The target is a bacterial bifunctional hydroxymethylpyrimidine kinase/phosphomethylpyrimidine kinase, and the sequence used here may be one domain of it: MSTIVTLSIAGSDPSGGAGIQADLKTFSALGAYGTAAITALTSQNTLGVTGVHPVAPEVVRQQLDTLADDVRIDAVKIGM
The binder is a nanobody, numbered, like the target, sequentially along the chain shown; the starting design was: EVQLVESGGGLVQAGGSLRLSCVASGIGASLVLMAWYRQPPGNERDWVATIVLRVIDYADSVKGRFTVSRDNAKNTLYLQMNSLEPEDTATYYCWDPLDEIWGQGTLVTVSS

Backbone model:
């Protein structure tokens, strides 16, 4: 098994330019298997942000715990 | 509410070692995503290390000398500092980025 498994801990940017969306695209382009834990949902485009909905800390921890129960993580990028 | 309390700081000679502790307490306290920072006298806080699950990243200035570990049963994060140098003199803080909580800090002074 030579594929590197990466994790992005960041907000969701529906425009795809930042957040977990941008990180997952970068991971795939580099040949890594990307995973994500979402810290906030945003409503944004290329010009601005109209809404931010933070994910409660305990919910972020739950995402991490559930993921790690079955998936080995080799590298992490934090974008919070 | 989560609280973080650091301890283990003190005065040590260059080349020496110290182990810092950060005890997390309160409802929802967890060590799954934590960081160590330090603030040298008269300077801003500098990142030292981050632990996420089992993945640990270190600042270049401390790699090979500092080691992060944790004891989940005691809800305690550790920073083992070896081969200390005078430039390691700082107040050391643990940081919980999810709850956005800092500890109060513990002072480490490394004398030549």
């Amino acid at each position: 098994m030579s594929t590197i498994v990466t994790l992005s801990i960041a907000g969701s940017d529906p425009s795809g330019g930042a957040g977990i969306q941008a990180d997952l695209k970068t991971f795939s382009a580099l040949g890594a298997y990307g995973t994500a834990a979402i810290t906030a949902l945003t409503s944004q485009n290329t010009l601005g942000v109209t809404g931010v909905h933070p994910v409660a800390p305990e919910v972020v921890r739950q995402q991490l715990d559930t993921l790690a129960d079955d998936v080995r993580i080799d590298a992490v990028k934090i974008g919070m | 509410e989560v609280q973080l309390v650091e301890s283990g700081g003190g005065l040590v000679q260059a080349g020496g070692s110290l182990r810092l502790s950060c005890v997390a307490s309160g409802i929802g306290a967890s060590l799954v995503l934590m960081a160590w920072y330090r603030q040298p006298p008269g300077n801003e806080r500098d990142w030292v290390a981050t632990i996420v699950l089992r993945v640990i990243d270190y600042a270049d200035s401390v790699k090979g000398r500092f080691t992060v570990s944790r004891d989940n049963a005691k809800n305690t994060l550790y920073l083992q500092m070896n081969s200390l140098e005078p430039e390691d003199t700082a107040t050391y803080y643990c940081w919980d980025p999810l709850d956005e909580i800092w500890g109060q800090g513990t002072l480490v002074t490394v004398s030549s």
Every structure and every ranking described below was computed by a prediction model, and none has been tested at the bench.

The first variant carried P97L, in CDR3. Pro97 of the starting design packed against the target's Met80, at the end of the target chain shown. The variant ranked worse, so Pro97 was kept. Leu97 made only slight contact with Ile78 and Met80. Elsewhere in CDR3, Asp96 lost its salt bridge with the target's Arg61, and Asp99 lost its packing on Pro57. Those losses probably outweighed anything the greasier leucine offered.

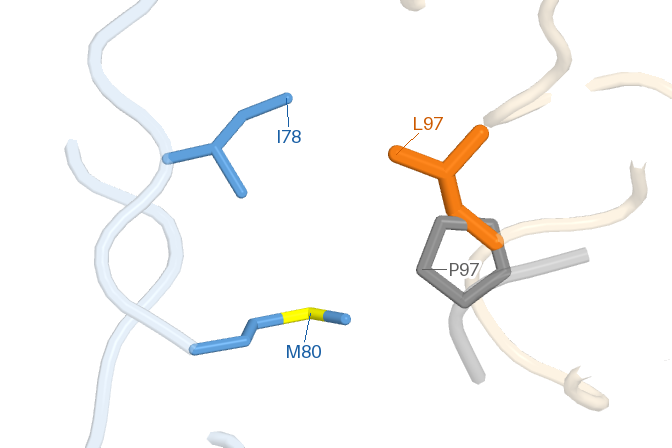
Close-up of P97L, with the old side chain in gray, the new one in orange and the target's Ile78 and Met80 in blue. Here and below, any dashes link polar atoms that lie close in one sampled model; the discussion ignores those that don't recur across predictions.

Next came D57L, in CDR2. In the starting design, Asp57 sat at the margin of the interface, just reaching the target's Val76. With leucine there, the nanobody was expected to be a weaker binder, and Asp57 stayed. Leu57 touched Val76 as lightly as the aspartate had, while Asp99, over in CDR3, again lost its packing on Pro57. The contacts at position 57 itself hardly changed, so they explain little of the result.

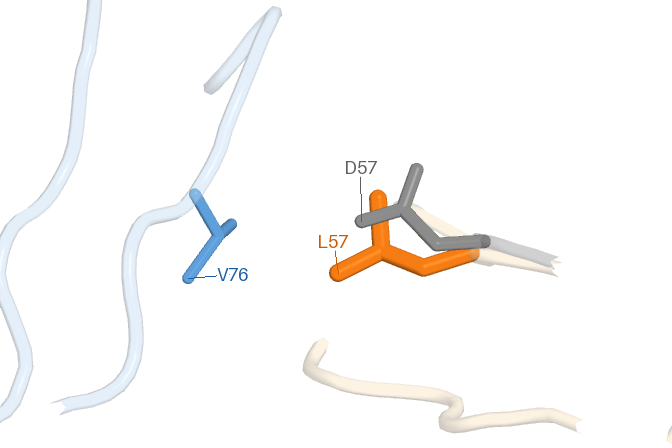
Close-up of D57L, with the target's Val76.

The mutation L33F fell in CDR1. Leu33 had made only light contact with three target residues: Ile9, Ile78 and Met80. This variant was predicted to improve binding, and L33F was carried forward into the working design. Phe33 packed firmly against all three, although Leu98 gave up its contact with Arg61. The likely reason is size: a large aromatic ring can cover more of this hydrophobic patch than leucine did.

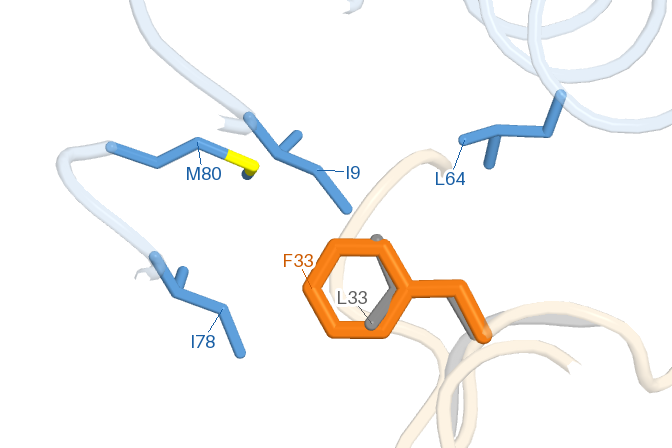
Close-up of L33F, with the target's Ile9, Leu64, Ile78 and Met80.

L98F then put an aromatic ring into CDR3. In the working design, Leu98 packed on the target's Pro57, Val60 and Met80, joining a helix to the end of the chain. The variant ranked far worse, and Leu98 was retained. The prediction no longer settled on a reliable placement for the nanobody, so there are no new contacts to interpret. Phenylalanine is bulkier and more rigid than leucine, and the space here may not have accommodated it.

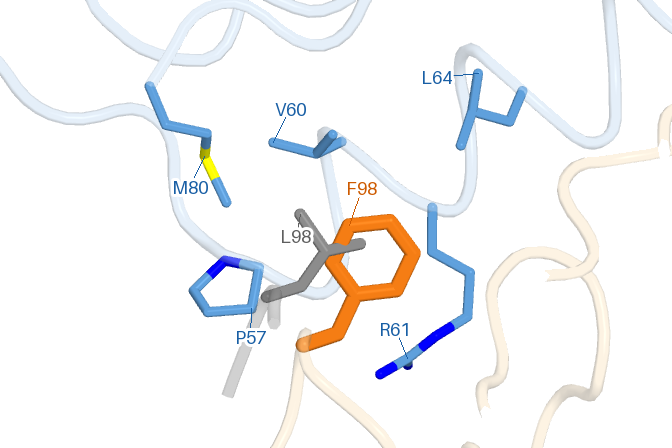
Close-up of L98F, with the target's Pro57, Val60, Arg61, Leu64 and Met80.

A triple variant combined G28Y in CDR1 with P97Q and L98P in CDR3. Gly28 had lightly touched the target's Arg61, Pro97 had lightly touched Met80, and Leu98 packed on Pro57, Val60 and Met80. Together the three mutations were predicted to impair binding severely, and none was kept. Tyr28 did gain packing on the target's Glu58 and a hydrogen bond from its own backbone to Arg61. Gln97, however, held no lasting contact, and Pro98 kept Pro57 and added Arg61 but lost Val60 and Met80. Phe33 also shifted, gaining Leu64 and losing Met80. The weakened hydrophobic contact around Met80 may have contributed, but the blame can't be divided among the three.

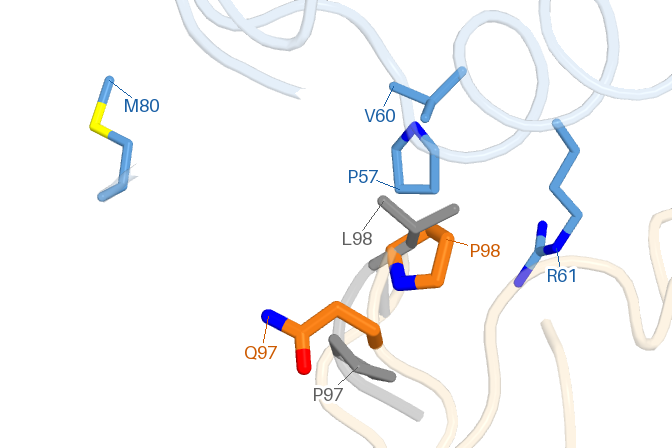
Close-up of L98P and P97Q, with the target's Pro57, Val60, Arg61 and Met80.

F33N returned to CDR1, where Phe33 of the working design packed on the target's Ile9, Ile78 and Met80. The asparagine variant was expected to be a much weaker binder, and Phe33 stayed. No trustworthy arrangement of the complex emerged. A small polar side chain is a poor match for two isoleucines and a methionine, which probably accounts for the drop.

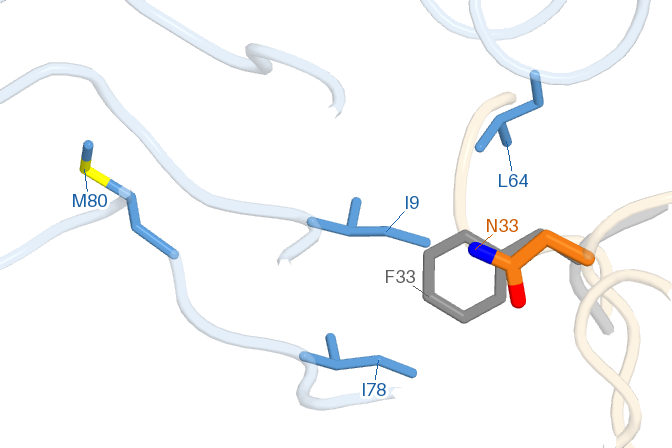
Close-up of F33N, with the target's Ile9, Leu64, Ile78 and Met80.

The following variant paired R54G in CDR2 with P97L in CDR3. Arg54 packed on the target's Arg72, even though the two carry the same charge, and Pro97 lightly touched Met80. The pair ranked far worse and was dropped. The predicted complex was too uncertain to show what either new residue did. P97L had also lowered the ranking when tried alone in the starting design, but the share owed to R54G remains unknown.

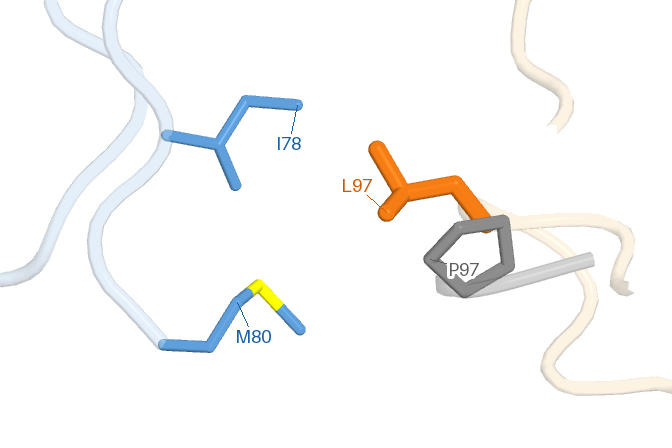
Close-up of P97L, with the target's Ile78 and Met80.

V52L and D96W were tested together. Val52, in CDR2, packed on the target's Ile9 and Val76, while Asp96, in CDR3, formed a salt bridge with Arg61. Predicted binding suffered badly, and both original residues remained. Here too the placement was unreliable. The tryptophan mutation removed a negative charge facing Arg61, which may have hurt, but the two changes can't be separated.

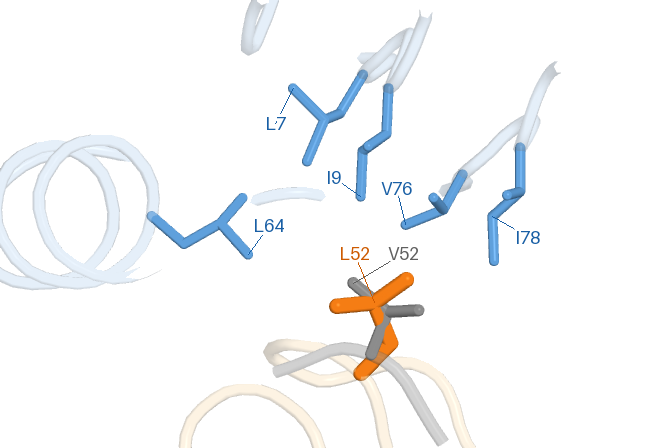
Close-up of V52L, with the target's Leu7, Ile9, Leu64, Val76 and Ile78.

V55A trimmed a CDR2 side chain. Val55 packed along a stretch of the target running from Ile73 through Asp74 and Ala75 to Val76. This variant ranked far worse than the working design, which kept its valine. Ala55 made only faint contact with Ile73, Asp74 and Val76 and none with Ala75, and Leu98 lost its packing on Pro57. Alanine is probably too small to fill the space that valine occupied.

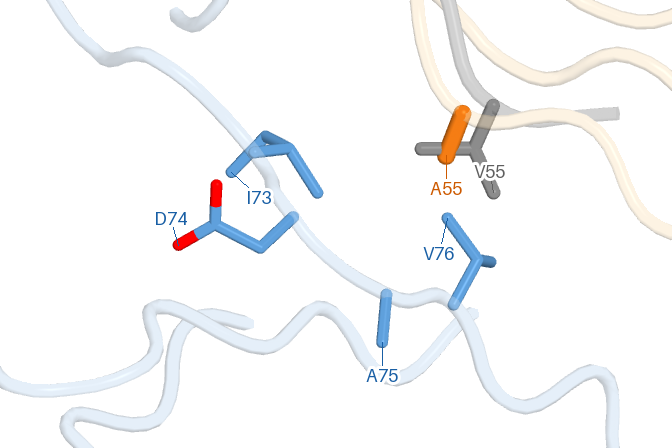
Close-up of V55A, with the target's Ile73, Asp74, Ala75 and Val76.

S30L in CDR1 was combined with D96L in CDR3. Both original residues met the target's Arg61: Ser30 packed on it, and Asp96 formed a salt bridge with it. The double variant was expected to be a stronger binder, and both leucines joined the working design. Yet Leu30 only grazed Arg61 and Asp65, and Leu96 held no consistent contact with the target. The listed contacts therefore don't explain the gain, and it can't be assigned to either mutation.

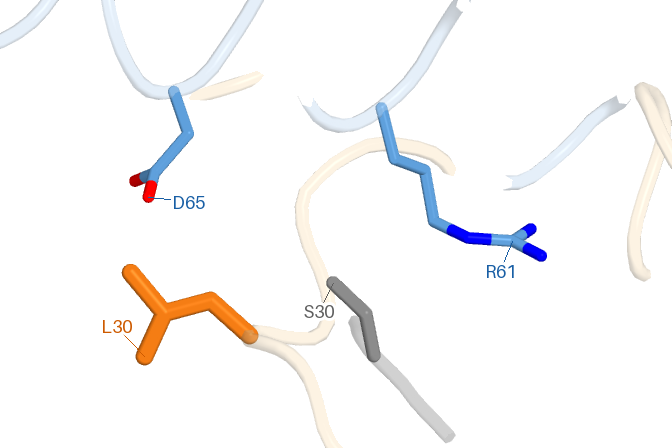
Close-up of S30L, with the target's Arg61 and Asp65.

L53F and D57L both altered CDR2. Leu53 packed on the target's Leu64, Ala68 and Ile73, whereas Asp57 had no steady contact. The pair was predicted to impair binding strongly, so neither was adopted. Phe53 kept all of leucine's contacts and added Leu7, while Leu57 still found no partner. In CDR1, Val32 lost its packing on Arg61. The larger ring at position 53 may have disturbed its surroundings, but that is tentative, since D57L came with it.

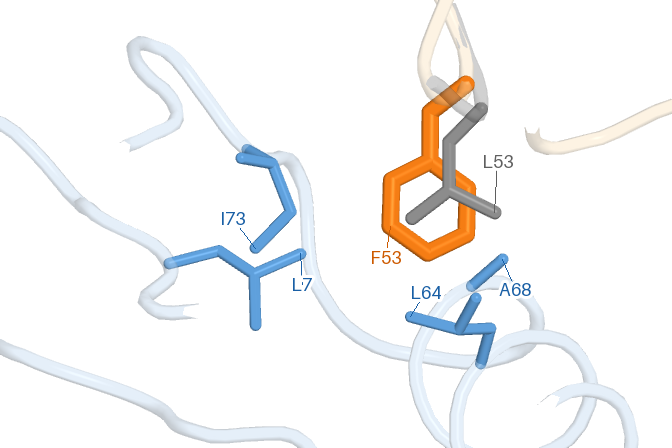
Close-up of L53F, with the target's Leu7, Leu64, Ala68 and Ile73.

I56L exchanged one hydrophobic CDR2 residue for another of the same size. Ile56 had no steady contact with the target. The variant ranked about level with the working design, and Ile56 was left in place. Leu56 made no steady contact either. Nearby, Arg54 no longer sat close to the like-charged Arg72, and Val55 lost its packing on Asp74. A conservative swap away from the target would be expected to matter little.

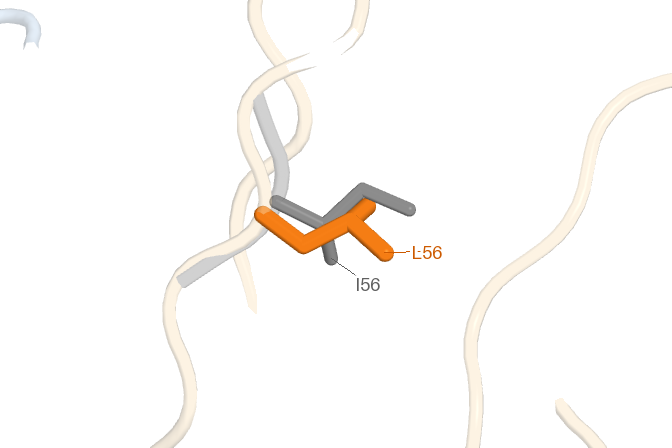
Close-up of I56L, with no target residue near enough to be drawn.

F33W in CDR1 was joined by V55P in CDR2. Phe33 packed on the target's Ile9, Ile78 and Met80, and Val55 on Ile73, Asp74 and Val76. The double variant was expected to bind far more weakly, and both mutations were set aside. Trp33 kept the two isoleucines but lost Met80, while Pro55 retained all three of valine's contacts. Farther away, Val52 lost Ile9, Leu98 lost Met80 and Asp99 lost Pro57. Tryptophan may be too bulky at position 33, though the proline's effect can't be ruled out.

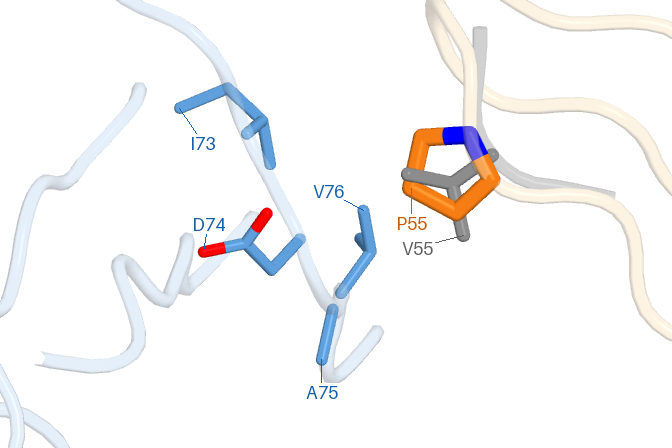
Close-up of V55P, with the target's Ile73, Asp74, Ala75 and Val76.

A29S, in CDR1, came with R54Q and D57M, both in CDR2. Ala29 and Asp57 had no steady contact with the target, and Arg54 lay close to the like-charged Arg72. This combination ranked better, and all three mutations were carried forward. Ser29 and Gln54 made no lasting contact, Met57 lightly touched Val76 and Ile78, and Ile27 in CDR1 now packed on Arg61. Relief of the repulsion between Arg54 and Arg72 may have helped, but the three contributions remain entangled.

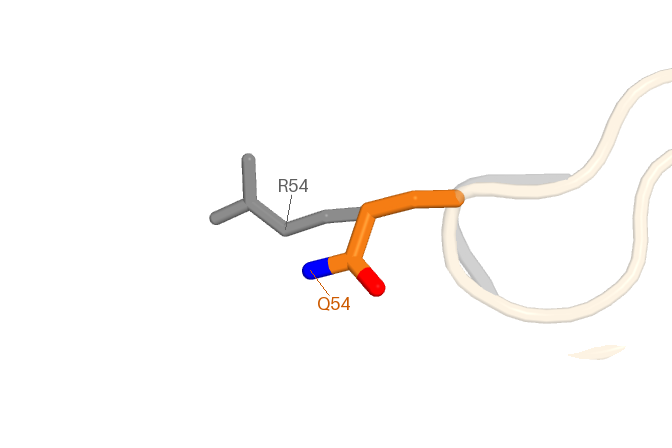
Close-up of R54Q, with no target residue near enough to be drawn.

V55E placed a negative charge in CDR2, where Val55 of the working design packed on the target's Ile73, Asp74 and Val76. The variant was predicted to bind much less well, and valine was kept. Glu55 still packed on Asp74 and Val76 but lost Ile73. Bringing a negative side chain up to an aspartate, in a spot that otherwise offers hydrophobic neighbors, was probably unfavorable.

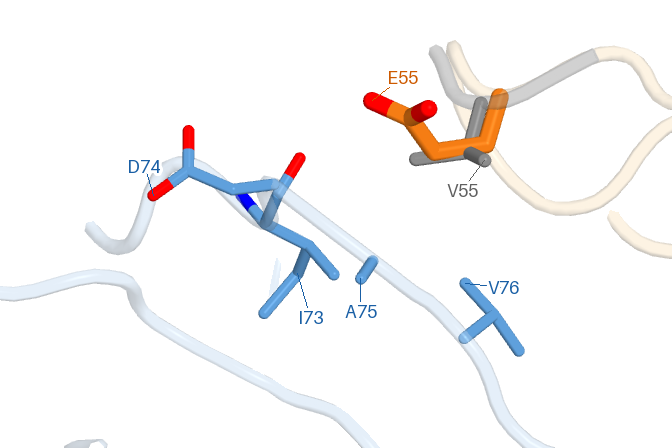
Close-up of V55E, with the target's Ile73, Asp74, Ala75 and Val76.

Three loops changed at once with I27W, V55H and D99Q. Ile27 packed on the target's Arg61, Val55 on Ile73, Asp74 and Val76, and Asp99 both packed on Pro57 and formed a salt bridge with Arg61. The variant ranked far worse, leaving the working design as it was. Its placement was too uncertain to read new contacts. Glutamine is neutral and can't replace Asp99's salt bridge, a plausible part of the loss, but not one this combination isolates.

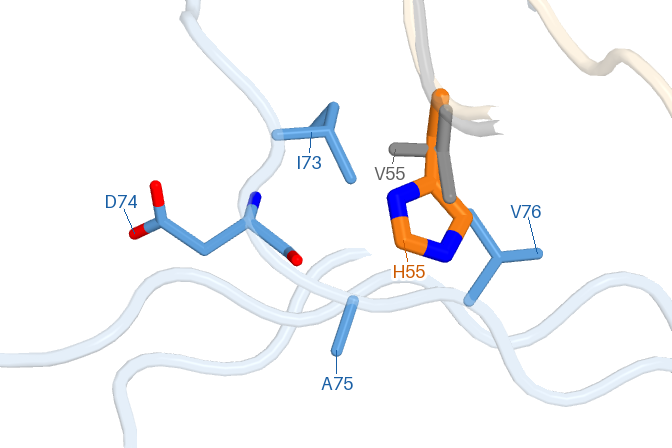
Close-up of V55H, with the target's Ile73, Asp74, Ala75 and Val76.

V32Y, V52W and D99V again touched all three loops. Val32 packed on the target's Arg61 and Leu64, Val52 on Ile9 and Val76, and Asp99 on Pro57, with its salt bridge to Arg61. This was expected to be a far weaker binder, and none of the mutations was retained. The complex could not be placed with confidence. Two much larger aromatics and the loss of a charge are each possible causes.

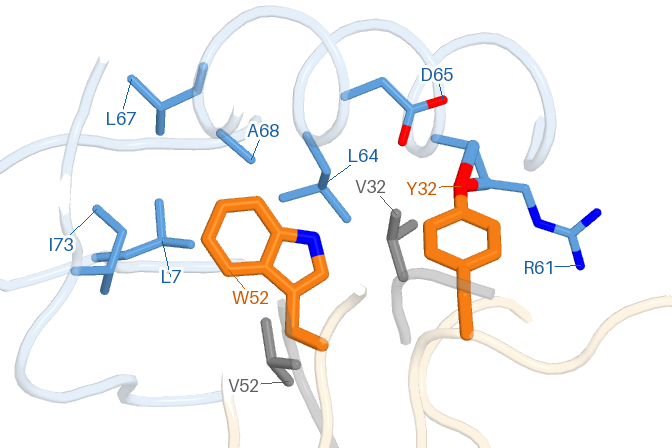
Close-up of V52W and V32Y, with the target's Leu7, Arg61, Leu64, Asp65, Leu67, Ala68 and Ile73.

S29T, V55D and L98M were also tried together. Ser29 had no steady contact with the target, Val55 packed on Ile73, Asp74 and Val76, and Leu98 packed on Pro57, Val60 and Met80. The variant ranked far worse, and the working design kept its residues. No dependable placement was obtained. Asp55 would bring a negative charge toward the target's Asp74, a likely handicap, although the other two mutations may have contributed.

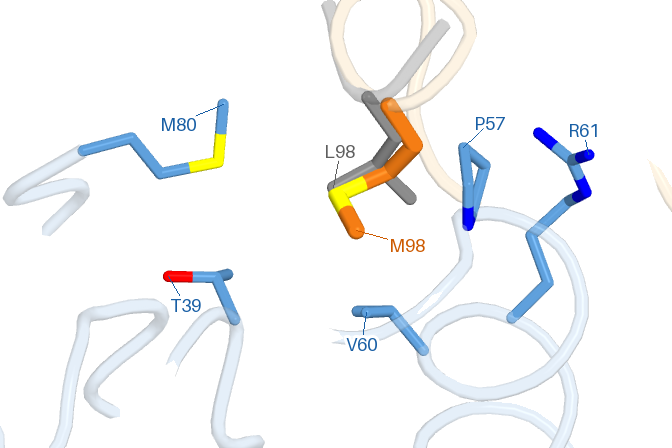
Close-up of L98M, laid onto the earlier design's pose, with the target's Thr39, Pro57, Val60, Arg61 and Met80.

The best design overall was therefore the one carrying L33F, S30L, D96L, A29S, R54Q and D57M, which ranked far better than the starting design: EVQLVESGGGLVQAGGSLRLSCVASGIGSLLVFMAWYRQPPGNERDWVATIVLQVIMYADSVKGRFTVSRDNAKNTLYLQMNSLEPEDTATYYCWLPLDEIWGQGTLVTVSS

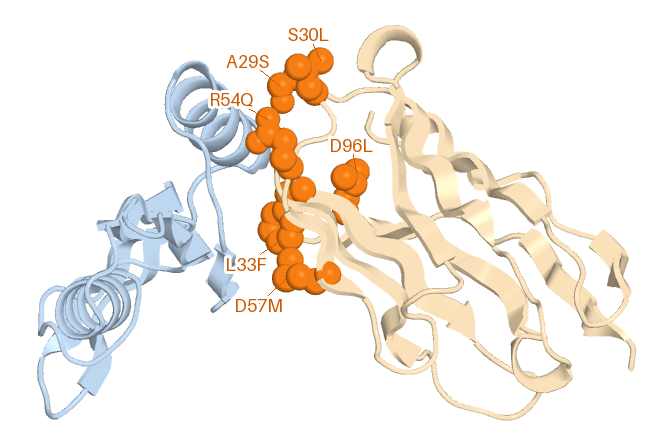
The whole final complex, with the target in pale blue, the binder in pale orange and the side chains that differ from the start shown as orange spheres.

For this target, the predictions favor a nanobody that lays a hydrophobic surface across Ile9, Leu64, Ile73, Val76, Ile78 and Met80 while keeping a negative charge for Arg61. Position 33 carries much of that surface and favors phenylalanine: leucine covered less, asparagine did badly, and tryptophan failed alongside another mutation. Position 55 favors valine. Alanine and glutamate each failed alone, and proline, histidine and aspartate failed in combinations, so both lost bulk and added charge look unwise there. Position 98 favors leucine; phenylalanine failed alone, and proline and methionine failed in company.

Val32, Val52 and Leu53 also pack on the target, and every variant that changed them ranked far worse, but always with other mutations present, so keeping these residues is a cautious choice. The same doubt applies to Asp99, whose salt bridge with Arg61 persists in the final design. Asp96 proved replaceable by leucine when Ser30 changed too, so one acidic partner for Arg61 may be enough.

At the edges, proline is the safer choice at position 97, position 56 tolerates a conservative swap, and position 57 depends on its context: leucine did not help, while methionine was part of a successful set. A positive charge near Arg72 is probably best avoided, though replacing Arg54 was never tested alone.